The starting design was a helical minibinder of 93 residues, modelled with its second and third helices against a bacterial PilT domain protein.

Target sequence: MGAASAGSALAFIDTNIWLYAFSTSQEKLKSQRAKGLIRGTPQIALSTQVVNEVSVNMLRKFQADEQAIRKLIRSLYRKYLIVELNRSILLHASDLRSAYHVSYWDSLIIASALAVGATTLYTEDLQDGLIINSQLTIVNPMKAVIQS

Starting design: GSESEEELEEEIAKASKEIKKLYKKAEKVLEKIIKALKKGEEVKDIWEKLEEFDKYFIKGSKLARKYKLYELFFKQQGVYDEIDTVDDILDAQ

Predicted complex (target, then binder):
């Protein structure tokens, strides 16, 4: 066992990656990359913020009915580690905004990933390769999925 | 101190045992769900059993998060596959 082992490393996956994975009619290449990433990552976390953002997009942009939303929520909670936002995460996000000059919502994603002990955050929205607090590496999966 | 460390170790061991017990209960409910589907039981009765499954499974997962026993959570891959199949069958109704 080691930090570099794919089977022991916990990755946090941001909202847009999930949305690519669930949409097969738009951004086909990114959809395939997102599905491959999720399938190939043995231990995945996301936060209640991400669940909410995915749900809103499924309702608004993909016209999912409520049965589909309930099935999605149950599936996510069964398969993946869900980080619930709390006071400690909110305060840590504020420190991160000061230290790294990231947006409000990005800081919450980063703080959630740190709180659960993730070592990788998959997202398009932050600088690829950025290392937060000597723990969390930001990875843009559109580059990492292609290059692997 | 060593008393505090021993108390923490005992708490984690209790949580691990409870998590395994809860997941085992969830698996038994899943077995009942699969049997009910094969017998052609009504969809509403299957949904009631799914609620029972989720009760045990979610409680176990909550404890796993609290004590950072993530391996126990991620070992449930076979359960995830079977319950997704149940969801697909019910959606086809």
């Amino acid at each position: 066992m080691g930090a570099a082992s794919a089977g022991s490393a916990l990755a946090f996956i941001d909202t847009n990656i999930w949305l690519y994975a669930f949409s097969t009619s738009q951004e086909k290449l990114k959809s395939q990359r997102a599905k491959g990433l999720i399938r190939g990552t043995p231990q995945i976390a996301l936060s209640t913020q991400v669940v909410n953002e995915v749900s809103v997009n499924m309702l608004r942009k993909f016209q999912a009915d409520e049965q589909a939303i309930r099935k999605l929520i149950r599936s996510l909670y069964r398969k993946y580690l869900i980080v619930e936002l709390n006071r400690s995460i909110l305060l840590h996000a504020s420190d991160l905004r000061s230290a790294y000059h990231v947006s409000y919502w990005d800081s919450l994603i980063i703080a959630s990933a740190l709180a659960v002990g993730a070592t990788t955050l998959y997202t398009e929205d932050l600088q690829d390769g950025l290392i937060i607090n000597s723990q969390l590496t930001i990875v843009n999966p559109m580059k990492a999925v292609i290059q692997s | 101190g060593s008393e505090s460390e021993e108390e923490l170790e005992e708490e984690i061991a209790k949580a691990s045992k409870e998590i395994k017990k809860l997941y085992k209960k969830a698996e038994k409910v899943l077995e009942k769900i699969i049997k009910a589907l094969k017998k052609g039981e009504e969809v509403k009765d299957i949904w009631e059993k799914l609620e029972e499954f989720d009760k045990y499974f979610i409680k176990g997962s909550k404890l796993a998060r609290k004590y950072k026993l993530y391996e126990l959570f991620f070992k449930q891959q076979g359960v995830y596959d079977e319950i997704d199949t149940v969801d697909d069958i019910l959606d086809a109704q």

The binder's Asp54, Asp84, Asp87, Asp88 and Asp91 faced a positively charged target helix bearing Lys71, Arg74, Arg78 and Lys79. Nearby, the binder's Tyr70, Phe73 and Phe74 covered a more hydrophobic patch around the target's Leu10, Leu81 and Val116. All structures and effects on binding were computed rather than measured. Each trial mutated the best design so far, the incumbent, and was compared with it.

## Trial 1: Phe74Met/Ile83Pro

In the binder's third helix, Phe74 rested on the target's Leu10 and Gln43, and Ile83 on its Arg78. Phe74Met/Ile83Pro was predicted to bind far worse, and the variant could not be placed reliably. Proline probably disrupted the helix, although methionine may have contributed.

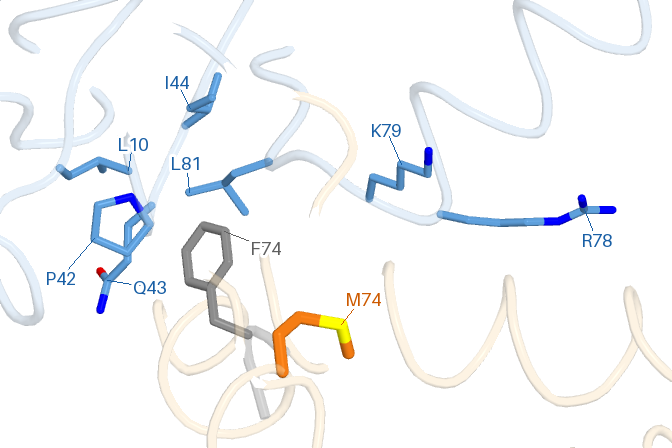
Phe74Met overlaid on the earlier pose near target Leu10 and Gln43, with the old side chain gray, the new one orange and target residues blue. In every panel, a dashed line is a polar contact in that particular model; the description keeps to bonds found in a majority of the models.

## Trial 2: Arg65Phe/Asp84Glu

Arg65, in the binder's second helix, touched the target's Leu81, hydrogen-bonded to its Ile82 backbone and paired with its Glu84. Binder Asp84 formed a salt bridge with target Lys79. Arg65Phe/Asp84Glu ranked far higher and became the incumbent.

Phe65 kept only the Leu81 contact, while the binder's new Glu84 hydrogen-bonded to target Ser75, lay against Lys79 and paired with Arg78. Binder Asp87 and Asp91 also gained salt bridges to target Arg74. Glutamate's extra reach may have suited the basic helix, and phenylalanine the hydrophobic patch, but neither was tested alone.

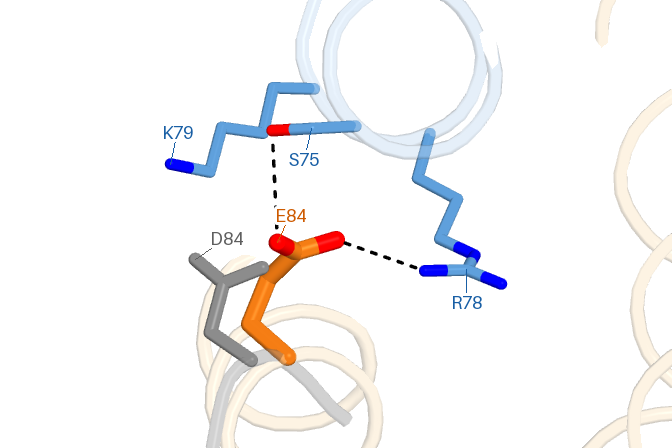
Asp84Glu beside target Ser75, Arg78 and Lys79.

## Trial 3: Phe73His

Phe73His changed a binder ring that lay across the target's Arg78, Lys79 and Tyr80. It was predicted to weaken binding greatly. Histidine hydrogen-bonded to the target's Lys79 backbone but lost the packing, suggesting that a polar bond could not replace a broad nonpolar face.

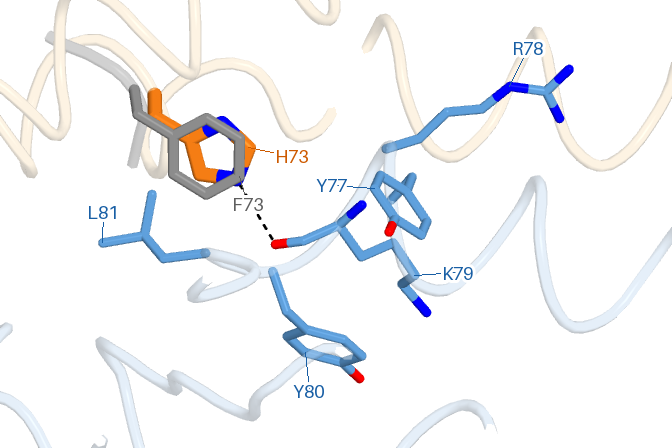
Phe73His beside target Arg78, Lys79 and Tyr80.

## Trial 4: Leu37Ile

Leu37 sat in the binder's first helix, without lasting target contact. Leu37Ile ranked lower. Isoleucine also stayed clear of the target, yet binder Glu84 and Asp87 lost salt bridges. A beta-branched side chain may have disturbed the helical bundle, though no direct contact explains the result.

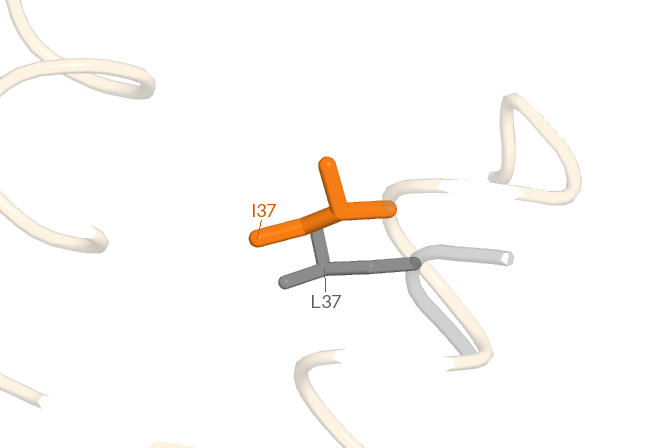
Leu37Ile, with no target residue close enough to draw.

## Trial 5: Phe57Thr/Phe65Tyr

The binder's Phe57 leaned on target Arg78, and its Phe65 on target Leu81. Phe57Thr/Phe65Tyr was predicted to be strongly deleterious, and no dependable binding geometry emerged. Either the lost ring beside Arg78 or the added hydroxyl near Leu81 could have been responsible.

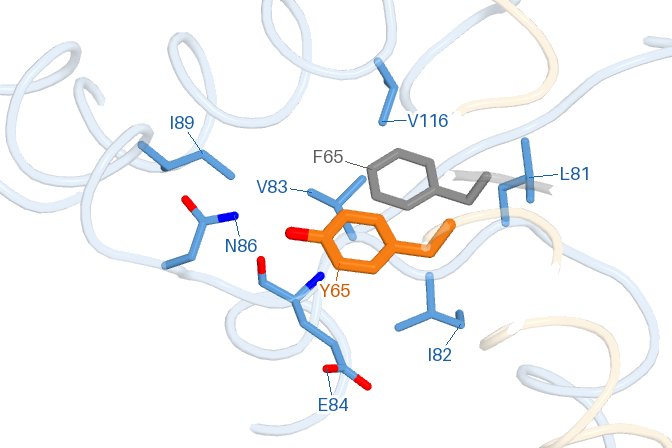
Phe65Tyr overlaid on the earlier pose near target Leu81, Ile82 and Glu84.

## Trial 6: Asp54Met/Phe65Leu

Asp54Met/Phe65Leu replaced a second-helix acid paired with target Arg78, along with the ring touching target Leu81. The variant ranked far lower, and its position on the target was uncertain. Methionine cannot form a salt bridge, a plausible cost that could not be separated from leucine's effect.

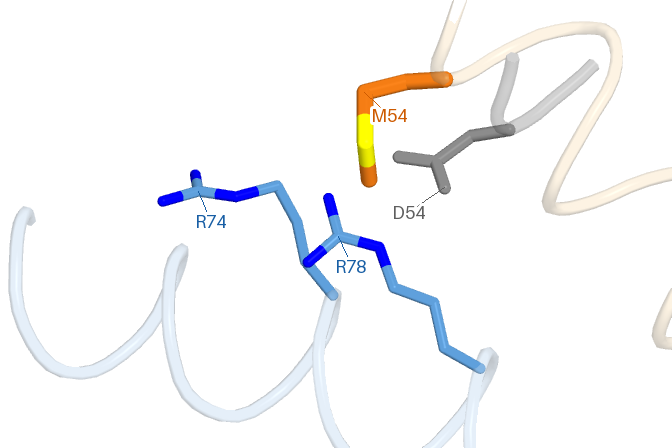
Asp54Met overlaid on the earlier pose near target Arg74 and Arg78.

## Trial 7: Phe73Leu

Phe73Leu put an aliphatic side chain where the binder's ring met target Arg78, Lys79 and Tyr80. This was predicted to diminish binding sharply. Leucine found no stable contact, the binder shifted, and its Tyr70 lost its hold on target Leu10 and Leu81. Hydrophobicity alone was apparently insufficient without the ring's size and flat shape.

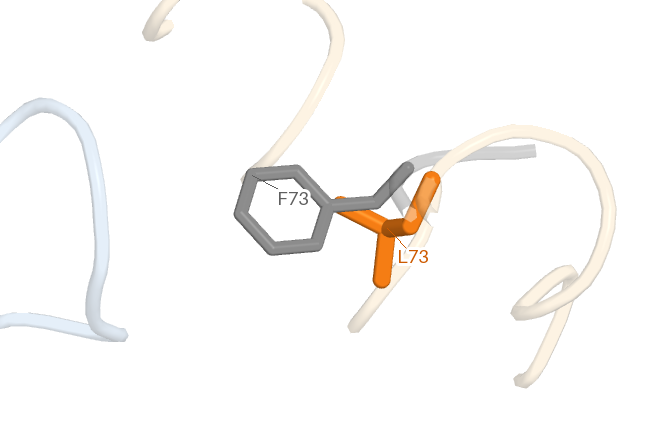
Phe73Leu, with the old binder overlaid on the new pose and no target residue close enough to draw.

## Trial 8: Tyr70Ile

Binder Tyr70 nestled among the target's Leu10, Leu81 and Val116 and hydrogen-bonded to the Val116 backbone. With Tyr70Ile, the design was predicted to bind much worse and had no convincing placement. Isoleucine is shorter and has no hydroxyl, so both packing and hydrogen bonding probably suffered.

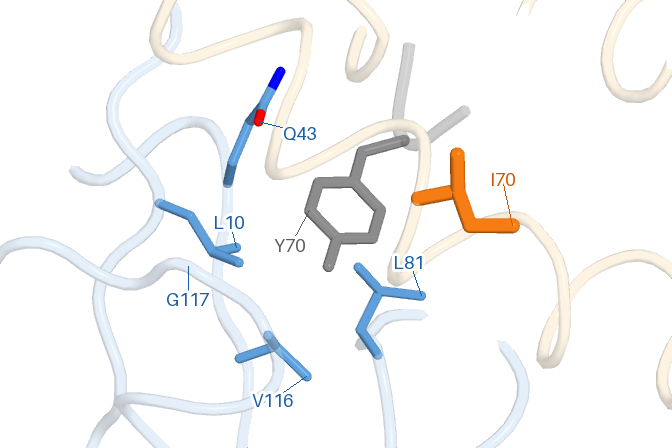
Tyr70Ile overlaid on the earlier pose near target Leu10, Leu81 and Val116.

## Trial 9: Phe74Gly/Ile83Tyr

Phe74Gly/Ile83Tyr altered the binder residues lying against target Leu10 and Gln43, and against Arg78, respectively. The pair ranked far lower, leaving no trustworthy pose. Glycine may have loosened the helix, or tyrosine may have crowded the target's Arg78.

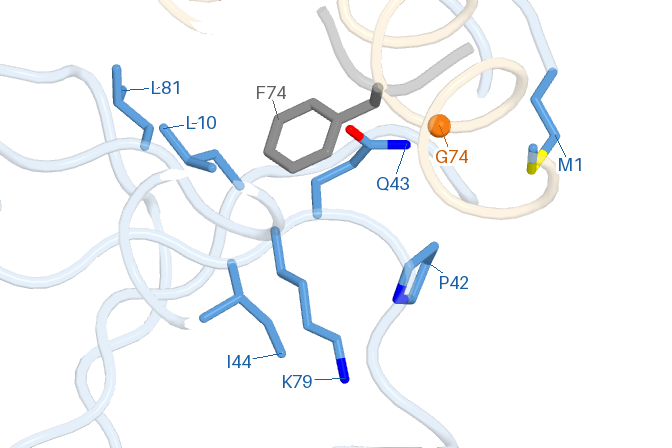
Phe74Gly near target Leu10, Gln43 and Leu81.

## Trial 10: Glu71His

Glu71, in the binder's third helix, had no persistent partner on the target. Glu71His was predicted to weaken binding. Histidine only grazed target Ser5, while the salt bridges of binder Asp87 and Asp91 were reshuffled. These contacts offered no clear explanation.

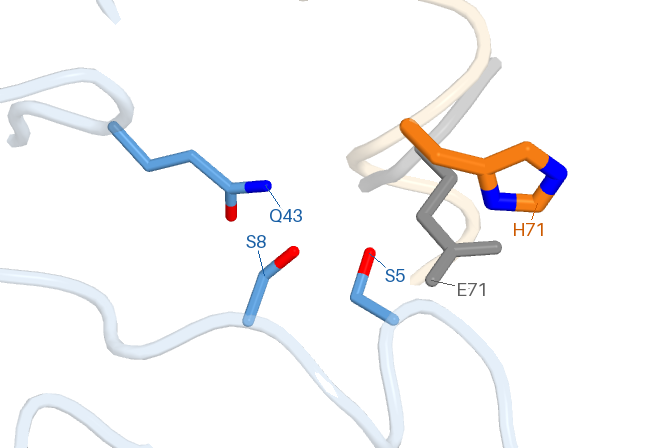
Glu71His near target Ser5, Ser8 and Gln43.

## Trial 11: Asp91Asn

Near the binder's C-terminus, Asp91 hydrogen-bonded to the target's Gln67, touched its Lys71 and paired with its Arg74. Asp91Asn was predicted to be roughly neutral, and the incumbent stayed. Asparagine lost the salt bridge but kept the packing and made a backbone hydrogen bond to Gln67. Binder Glu84 gained a bridge to target Lys71, which may have compensated.

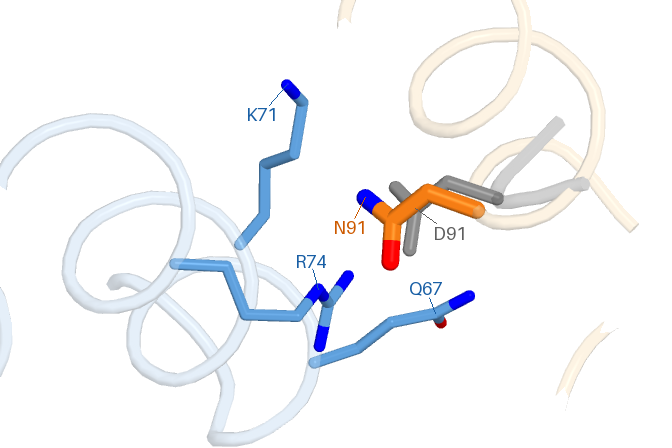
Asp91Asn beside target Gln67, Lys71 and Arg74.

## Trial 12: Leu50Tyr/Asp54Ile

Binder Leu50 just brushed target Arg78, the salt-bridge partner of binder Asp54. Leu50Tyr/Asp54Ile was predicted to bind far worse, and the complex could not be modelled with confidence. Removing a negative charge beside the arginine, adding bulk there, or both probably hurt.

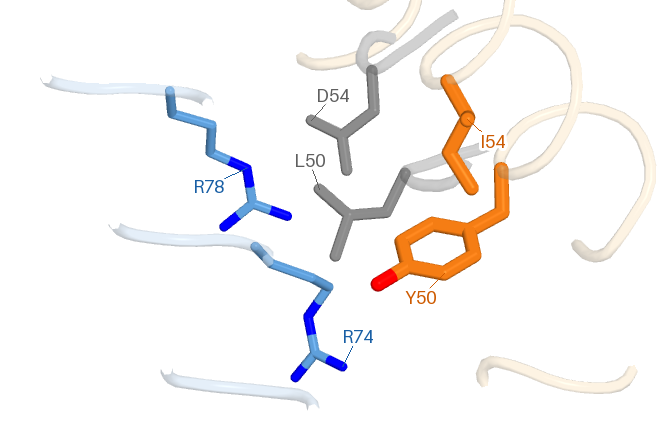
Leu50Tyr/Asp54Ile overlaid on the earlier pose near target Arg74 and Arg78.

## Trial 13: Asp54Val/Asp87Tyr

Binder Asp54 paired with target Arg78, while binder Asp87 bridged to Lys71, Arg74 and Arg78 on the same target helix. Asp54Val/Asp87Tyr ranked much lower and gave no reliable arrangement. The likely cause was lost charge complementarity, though each mutation's share is unknown.

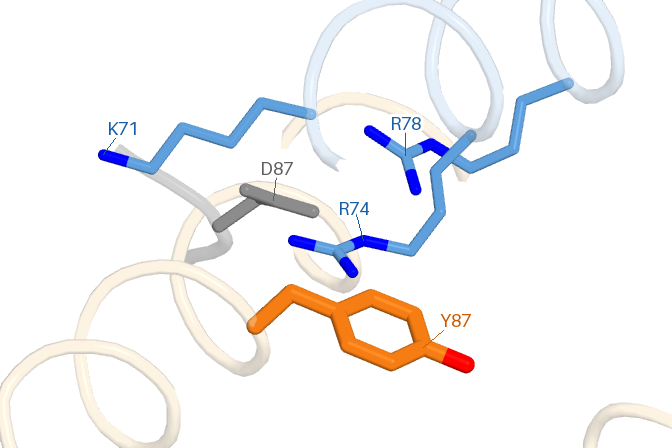
Asp87Tyr beside target Lys71, Arg74 and Arg78.

## Trial 14: Glu71Tyr

Glu71Tyr placed a large ring at a binder position with no sustained target contact. It was predicted to be highly deleterious. Tyrosine found no steady partner either, and binder Glu84 and Asp87 lost salt bridges. Local contacts did not explain this, but both Glu71 replacements removed a negative charge that may have helped at longer range.

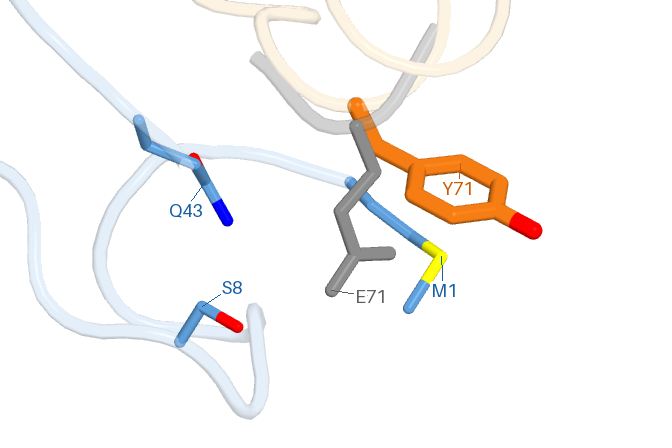
Glu71Tyr near target Met1, Ser8 and Gln43.

## Trial 15: Tyr70Phe/Glu71Gln

Tyr70Phe/Glu71Gln changed the binder tyrosine bonded to the target's Val116 backbone, together with its unengaged acidic neighbor. The combination was predicted to diminish binding severely, with no well-defined pose. Side-chain shapes were largely preserved, which points to the missing hydroxyl, the missing charge or both.

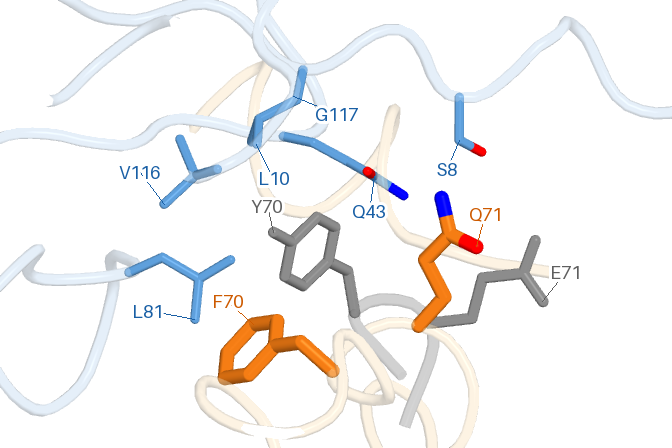
Tyr70Phe/Glu71Gln overlaid on the earlier pose near target Leu10, Gln43, Leu81 and Val116.

## Trial 16: Phe74Arg

Phe74Arg put a charged side chain in place of the binder ring resting on target Leu10 and Gln43. It was predicted to strengthen binding and joined the incumbent.

Arginine hydrogen-bonded to the target's Gln43 and Gly7 backbone. The binder shifted, bringing its Phe65 onto target Leu10, while its Tyr70 gave up target Leu10, Leu81 and the Val116 hydrogen bond. A long hydrogen-bond donor seemed to suit this polar rim of the patch.

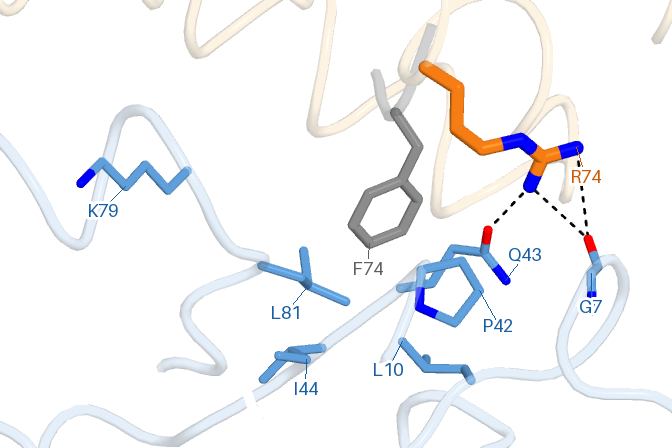
Phe74Arg beside target Gly7, Leu10 and Gln43.

## Trial 17: Phe65Val/Tyr80Ile

Binder Phe65 now touched the target's Leu10, Gln43 and Leu81, and binder Tyr80 lay against target Lys79. Phe65Val/Tyr80Ile ranked higher and was carried forward.

Val65 touched only target Leu81, Ile80 met target Arg78 and Lys79, and binder Tyr70 recovered its packing on Leu10 and Leu81 and its Val116 hydrogen bond. The smaller side chains may have let the tyrosine settle back, though neither can take sole credit.

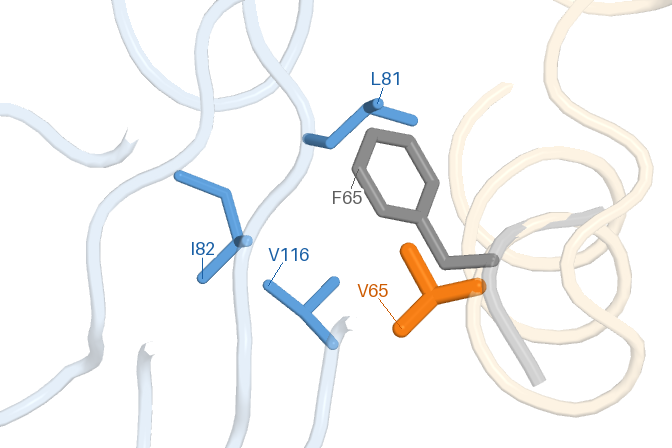
Phe65Val near target Leu81, Ile82 and Val116, with the old binder overlaid on the new pose.

## What the predictions favor

The best design carried Arg65Val/Phe74Arg/Tyr80Ile/Asp84Glu. It was predicted to bind far better than the start, with a confidently modelled interface.

Final design: GSESEEELEEEIAKASKEIKKLYKKAEKVLEKIIKALKKGEEVKDIWEKLEEFDKYFIKGSKLAVKYKLYELFRKQQGVIDEIETVDDILDAQ

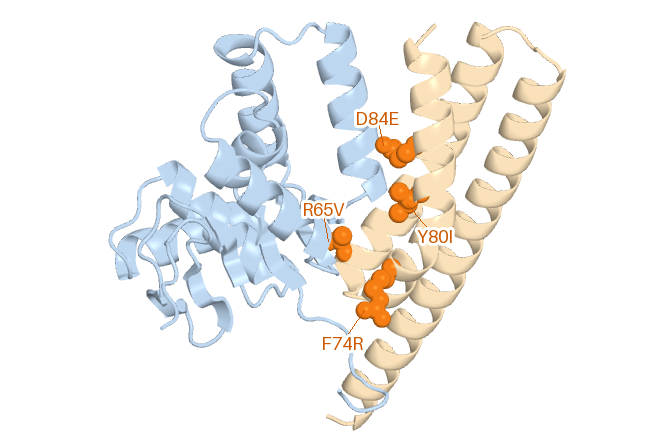
The final complex, with the target pale blue, the binder pale orange and side chains that differ from the start as orange spheres.

Opposite the target's basic helix, the predictions favor acids at binder positions 54, 84 and 87, converging on target Arg78, with binder Phe57, Ile80 and Ile83 packed alongside. That evidence comes from contacts and paired mutations. The charge at binder position 91 appears dispensable.

At the hydrophobic patch, they favor the binder's Phe73 for its broad ring and Tyr70 for its packing and backbone hydrogen bond. A compact nonpolar residue fits binder position 65, at least together with Ile80, and arginine suits position 74, beside target Gln43.

The predictions argue against shrinking the binder's rings at 70 and 73, removing acids around target Arg78, and probably placing proline or glycine in the third helix. They also favor keeping binder Leu37 and Glu71, even though neither steadily touches the target.